A nanobody against the SOS repressor LexA

The surface this nanobody covers on LexA, the SOS-response repressor from Roseobacteraceae, is a patchwork of helices, loops and strands, with charged side chains set among aromatic and aliphatic ones. All structures and binding outcomes here are computed, and none has been measured.

Target sequence: MDVDWFKKQQKIKDVTADKIAAEMGRARSAVSRIYSGEQKMSLDWARAFARALDLSLDEVLSHAGVLGEQDAKTVTPSLSDGDASPYKVHGDASNHRQLQIIEAMGGGRSGVEIWQVREPSLAFMGYMPGDAIAVDAHQSELTKAGDVVLAQIYEHSGGRARTILRRHEPPVLVAASPNPDDARTYVVDHNNVVIRGKVIASWRLQ

Starting nanobody, numbered sequentially like the target and not by an antibody scheme: QVQLVESGGGLVQAEGSLRLSCLVSGDIFISSEKGWYRQAPGKQREFVARILIDGSPVYADSVRGRFTISKDNSKKTLYLQMGSLQPEDTAVYYCRLRGESLYWGQGTQVTVSS

In the starting model, the binder's CDR1 loop hydrogen-bonds to target Asp58, CDR2 rests on target Ala137 and His138, and CDR3 lies against target Tyr154. Framework residues cover target Glu141, His190 and Asn191. Each design is made from, and compared with, the best sequence so far, called the template.

Once R50M, Y59K and R98H are in the sequence, predicted affinity is far lower. In the template, binder Arg50 hydrogen-bonds to target Ser140 and the Ala137 backbone, binder Arg98 bonds to target Gln152, and binder Tyr59 only grazes target Leu142. The variant cannot be placed reliably, but methionine's inability to donate arginine's hydrogen bonds is one plausible cost.

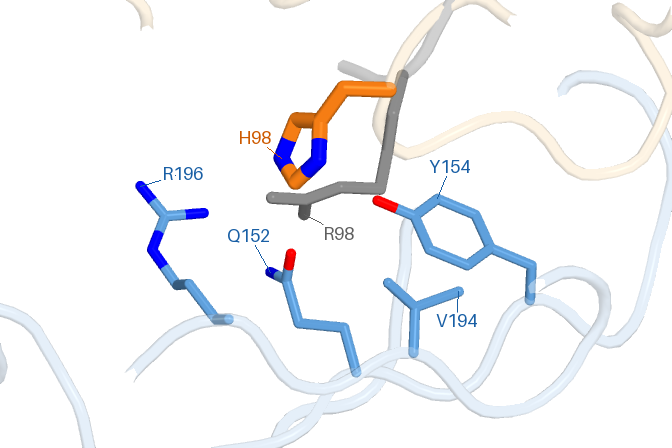
R98H laid onto the template pose, with the old side chain gray, the new one orange, and target Gln152, Tyr154, Val194 and Arg196 blue. Throughout, dashed lines are the polar contacts of just the one model drawn; only those that persist from model to model count as bonds in the text.

The modelled outcome of L52R, I53S and S101D is a greatly destabilized complex. Binder Leu52 originally packs against target Ala137 and His138, Ile53 against target Leu43, and Ser101 against target Gly158. No dependable pose emerges; charged or polar groups may be poor replacements for that packing.

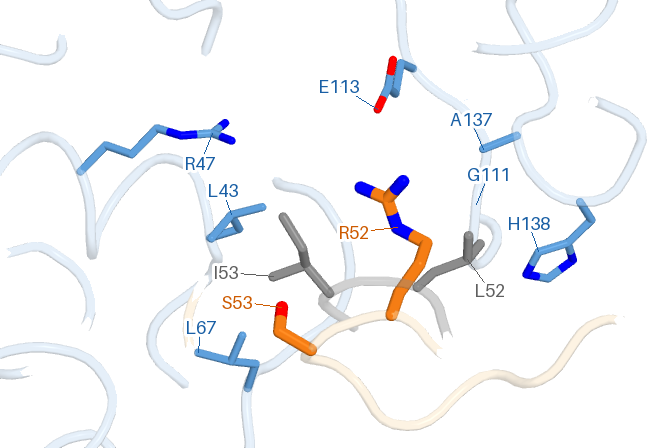
L52R and I53S overlaid on the template pose, near target Leu43, Ala137 and His138.

When I53L and L102T are modelled, the complex is destabilized. Leucine changes the branching next to target Leu43, while threonine shortens the side chain lying on target Tyr154 and Asn191. Either could loosen the fit, although the new contacts are uncertain.

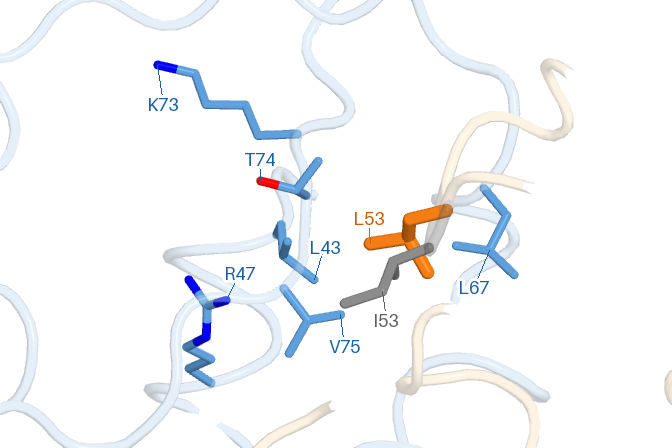
I53L with target Leu43, Arg47, Leu67 and Val75.

For E100Y, S101G and L102Y, the predicted outcome is a large loss of affinity. Binder Glu100 has only glancing contacts to lose, whereas Ser101 and Leu102 sit against the target's loops. Two bulky rings and a flexible glycine might reshape CDR3, but there is no trustworthy pose to confirm it.

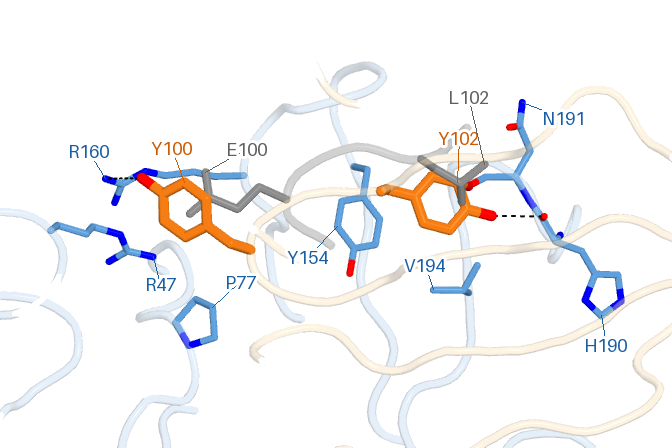
L102Y and E100Y with target Arg47, Pro77, Tyr154 and Asn191.

In models of the complex, the design with R50S and V58E binds less favorably than the template. Its placement is unresolved. Serine is probably too short to keep binder Arg50's hydrogen bonds, and glutamate replaces a nonpolar contact on target His138 with an acid that target Glu141 may repel.

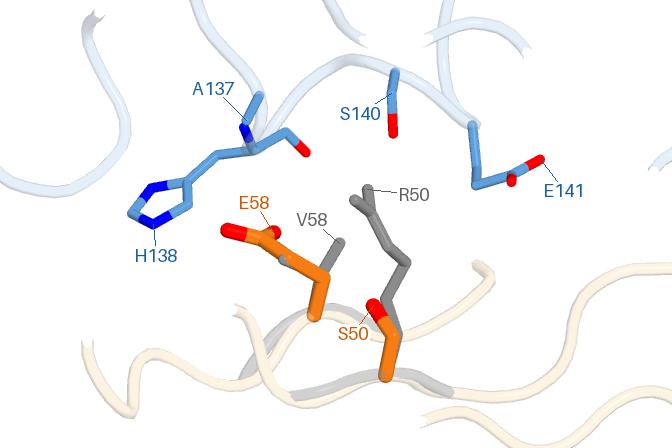
V58E and R50S laid onto the template pose, beside target Ala137, His138, Ser140 and Glu141.

With D27H and E100L in place, affinity is expected to be far lower. Binder Asp27 hydrogen-bonds to target Ser56 but sits near the like-charged target Asp58, so replacing it could help or hurt. Binder Glu100 is peripheral. The variant has no clear pose, and these contacts do not explain so large a loss.

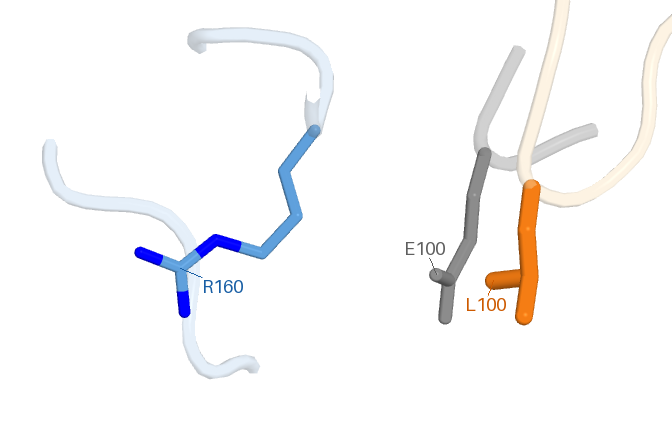
E100L overlaid on the template pose, near target Arg160.

The computed outcome of F29L, R98H and S101L is a less stable complex. Binder Phe29 bonds to target Asp58 through its backbone, which leucine could also do. Histidine may not reach target Gln152 as Arg98 does, and Leu101 may crowd target Gly158, though the model is too uncertain to tell.

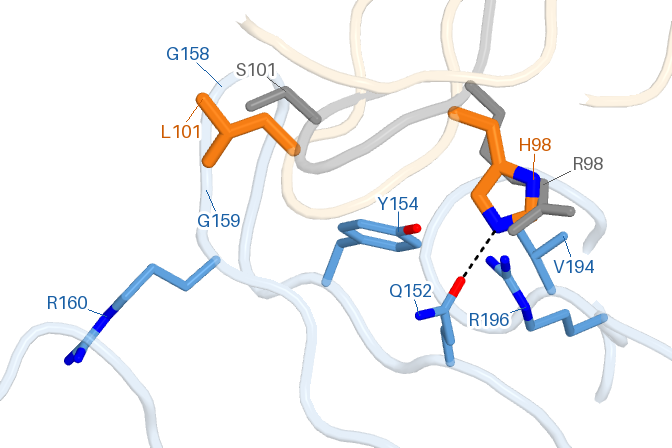
R98H and S101L with target Gln152, Tyr154, Gly158 and Arg196.

Modelling I28V, F29N and L52R leaves the complex strongly destabilized, without a reliable pose. Binder Ile28 and Phe29 both offer backbone hydrogen bonds to target Asp58, and their side chains may help shape that loop. Arginine again puts a charge where binder Leu52 packs on target Ala137 and His138.

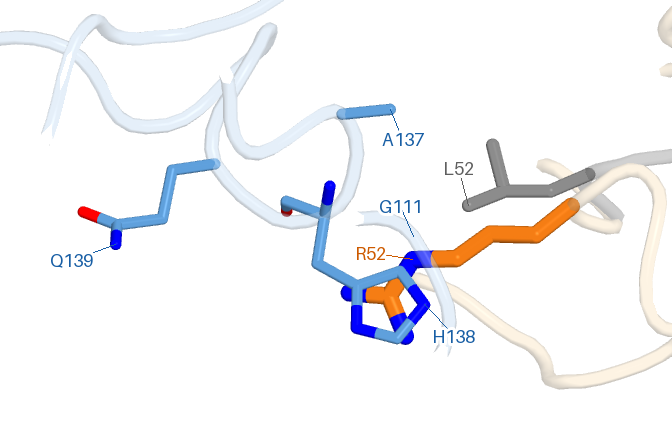
L52R laid onto the template pose, near target Gly111, Ala137, His138 and Gln139.

For S56I and G99Y, the prediction is a large gain of affinity. Binder Ile56 gives up serine's hydrogen bond to target Ser110 but stays against target His138. Binder Tyr99 loses glycine's backbone bond to target Tyr154 and only brushes that residue and Leu57. Elsewhere, binder Asp54 gains a hydrogen bond to His138, Val58 packs against target Leu142, and Asp27 no longer holds its charge close to target Asp58. A better-seated CDR2 may be the reason, though neither substitution can be credited alone. This design becomes the template.

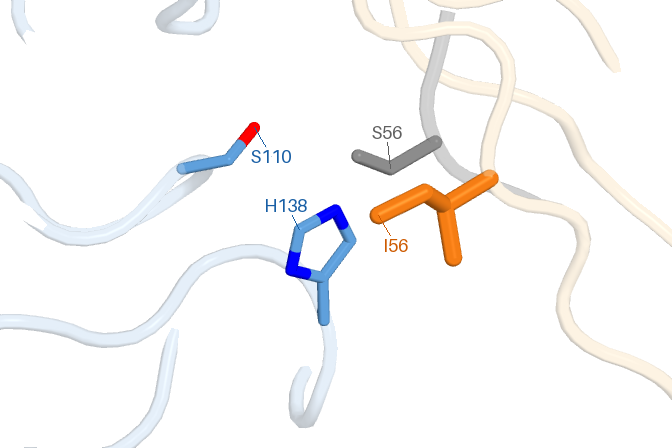
S56I with target Ser110 and His138.

Once D54Y and R98K are introduced, predicted affinity falls sharply. Binder Asp54 hydrogen-bonds to target Ser110 and His138, an arrangement a bulky tyrosine is unlikely to copy. Lysine keeps a positive charge, presumably near target Arg196, while perhaps losing the bond to target Gln152. No firm pose is available to check either idea.

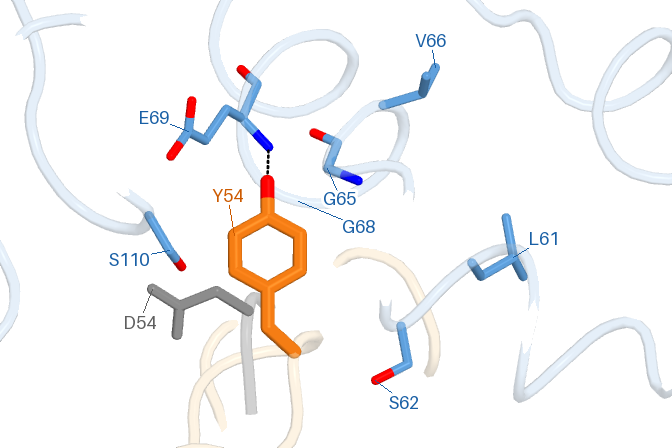
D54Y with target Leu61, Ser62, Val66, Glu69 and Ser110.

The predicted outcome of I30L and R50D is severe destabilization, with the binder's position left uncertain. Binder Ile30 fits against target Asp58, Leu61 and Ser62, where branching may matter. Aspartate cannot donate binder Arg50's hydrogen bonds and reverses the charge near target Glu141, a likely penalty.

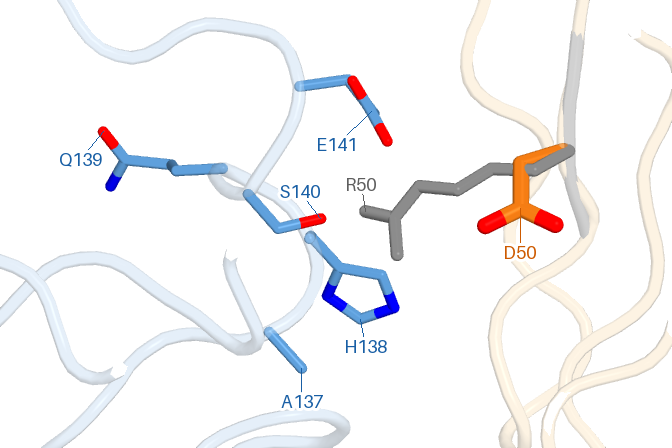
R50D overlaid on the template pose, beside target Ala137, His138, Ser140 and Glu141.

When I56S and R98A are modelled, the complex is much less stable. The restored binder Ser56 touches target His138 without recovering its bond to Ser110. Binder Ala98 loses the bond to target Gln152 and scarcely reaches Tyr154. Hydrogen bonds from binder Ser31 to target Asp58 and from binder Asp54 to His138 also disappear, and new packing on target Val75 and Ser78 apparently fails to compensate.

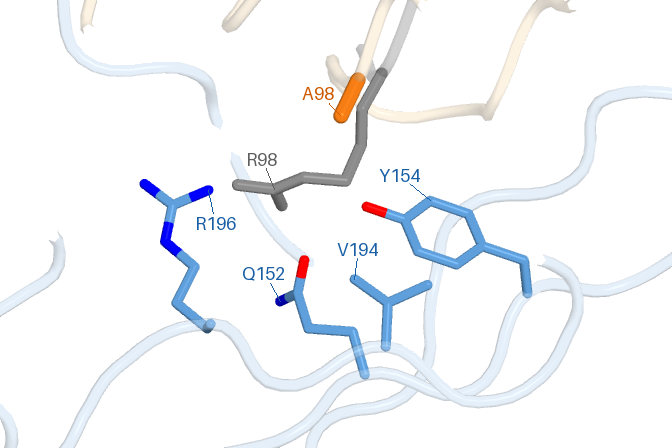
R98A with target Gln152, Tyr154, Val194 and Arg196.

For R96I and L102R, the computed outcome is a large loss of affinity. Binder Arg102 stays on target Tyr154 and adds hydrogen bonds to target Asn191 and Asn192. Binder Ile96, however, loses arginine's bond to the target His190 backbone and finds no lasting contact, while Arg98 lets go of target Gln152. The new bonds may not repay these losses and the cost of pulling a charge out of water.

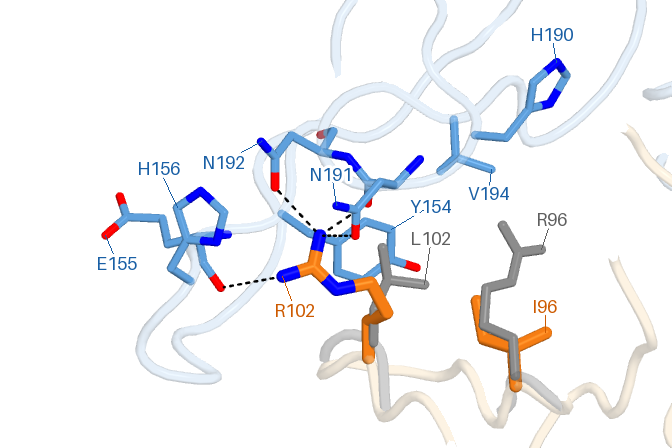
L102R and R96I with target Tyr154, His190, Asn191 and Asn192.

In the modelled complex, the design with L52G, R96I and Y99D binds far less favorably than the template. Glycine removes the side chain resting on target Ala137 and His138, and isoleucine cannot make arginine's bond to target His190. Binder Tyr99 has little direct contact to lose. Without a settled pose, these contributions remain guesses.

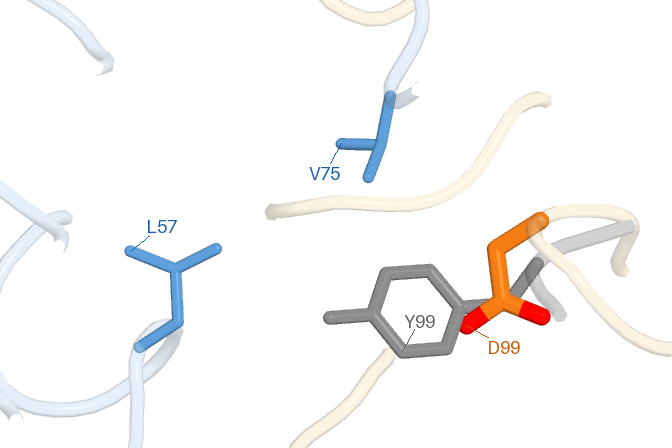
Y99D laid onto the template pose, near target Leu57 and Val75.

With D27N and L102Q in the sequence, expected affinity is much lower. Binder Asp27 now only skims target Ser56 and Asp58, whereas Leu102 packs against target Tyr154, Asn191 and Val194. Polar glutamine may suit that largely nonpolar patch poorly, though its placement is unknown.

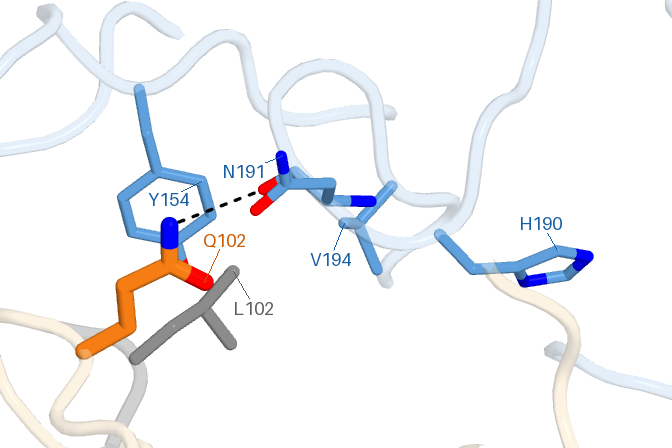
L102Q with target Tyr154, His190, Asn191 and Val194.

The modelled outcome of F29K, I30Y and V58T is a far less stable complex, in a different pose. Binder positions 29 and 30 lose their backbone bonds to target Asp58: Lys29 just grazes target Pro77, and Tyr30 lies along target Lys73 to Thr76. Binder Thr58 meets target Ala137 where valine met Leu142. Tyrosine may be too large for isoleucine's site.

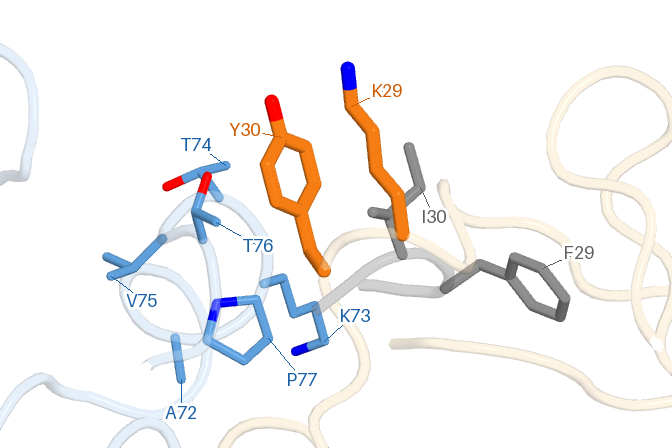
I30Y and F29K, with the old binder laid onto the new pose, beside target Ala72 to Pro77.

When F29S and Y99T are modelled, the complex is destabilized. Binder Thr99 regains a backbone bond to target Tyr154, but the pose shifts and binder residues 28 to 30 lose their backbone bonds to target Asp58. This suggests that the Phe29 ring supports the shape of CDR1, although the substitution at 99 could also drive the shift.

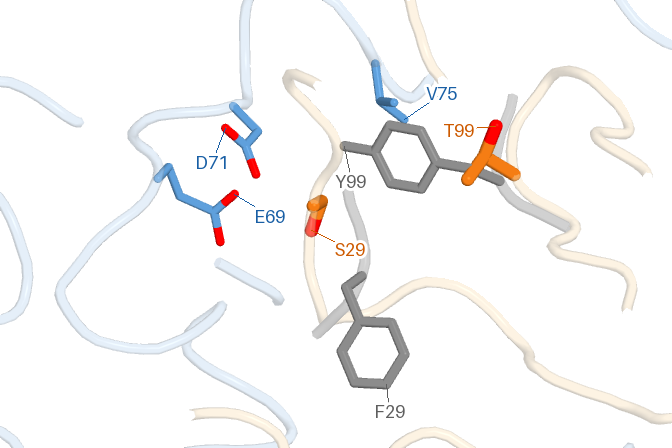
F29S and Y99T, with the old binder laid onto the new pose, and target Glu69, Asp71 and Val75.

For I53P, R98L and L102V, the predicted outcome is a gain of affinity. Binder Leu98 gives up arginine's contacts with target Gln152 and Tyr154 and packs against target Val194 and Arg196, plausibly relieving charge repulsion. Binder Val102 keeps the Tyr154 contact, and Pro53, like the isoleucine it replaces, hardly meets the target. Binder Lys76 gains a salt bridge to target Asp58 and Asp54 packs on target Ala72, while Ile28 and Ser31 lose their backbone bonds to Asp58. The credit cannot be divided, and all three substitutions are kept.

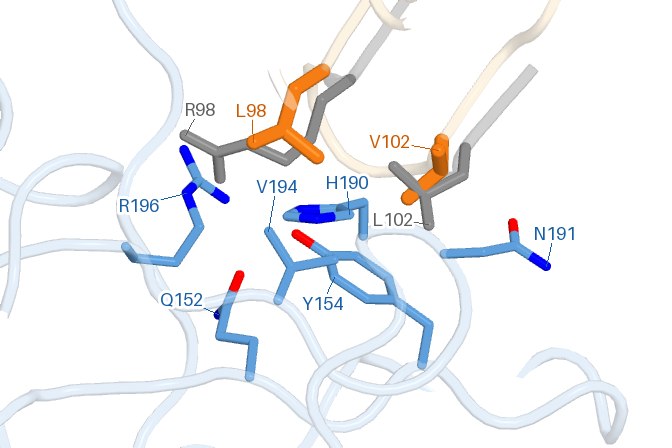
R98L and L102V with target Gln152, Tyr154, Asn191, Val194 and Arg196.

This design is the best overall, carrying I53P, S56I, R98L, G99Y and L102V. It is predicted to bind far better than the start, with moderate confidence in its interface.

Final sequence: QVQLVESGGGLVQAEGSLRLSCLVSGDIFISSEKGWYRQAPGKQREFVARILPDGIPVYADSVRGRFTISKDNSKKTLYLQMGSLQPEDTAVYYCRLLYESVYWGQGTQVTVSS

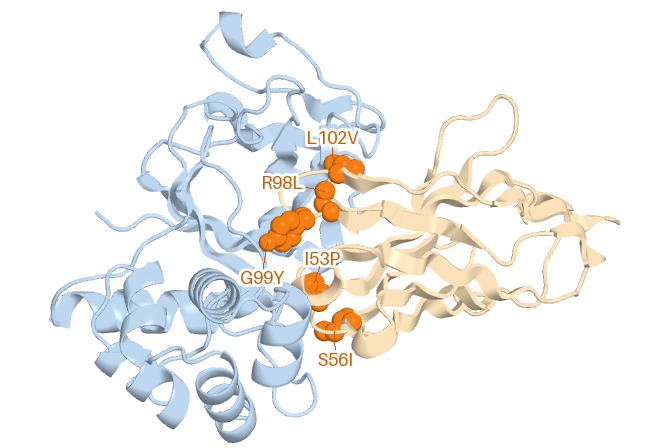
The final complex, with the target pale blue, the binder pale orange, and side chains that differ from the start as orange spheres.

The predictions favor a binder that holds target Asp58 with the CDR1 backbone, keeping Phe29 and Ile30, with Lys76 supplying an opposite charge. Around target Ala137 to Leu142, they favor nonpolar side chains at binder positions 52, 56 and 58, flanked by hydrogen bonds from Arg50 and Asp54. Binder Tyr37 and Phe47 cover target Glu141, while Arg96 and Trp104 engage target His190 and Asn191.

Facing target Tyr154, Val194 and Arg196, the preferred model has aliphatic side chains at binder positions 98 and 102. It also pairs binder Glu33 with target Arg196, and binder Tyr99 and Glu100 with target Arg47. The predictions disfavor designs that replace binder Phe29, Ile30, Arg50, Leu52, Asp54 or Arg96, put alanine, histidine or lysine at 98, or put a polar or aromatic residue at 102. Because every design changes several residues at once, each single-position preference remains an inference.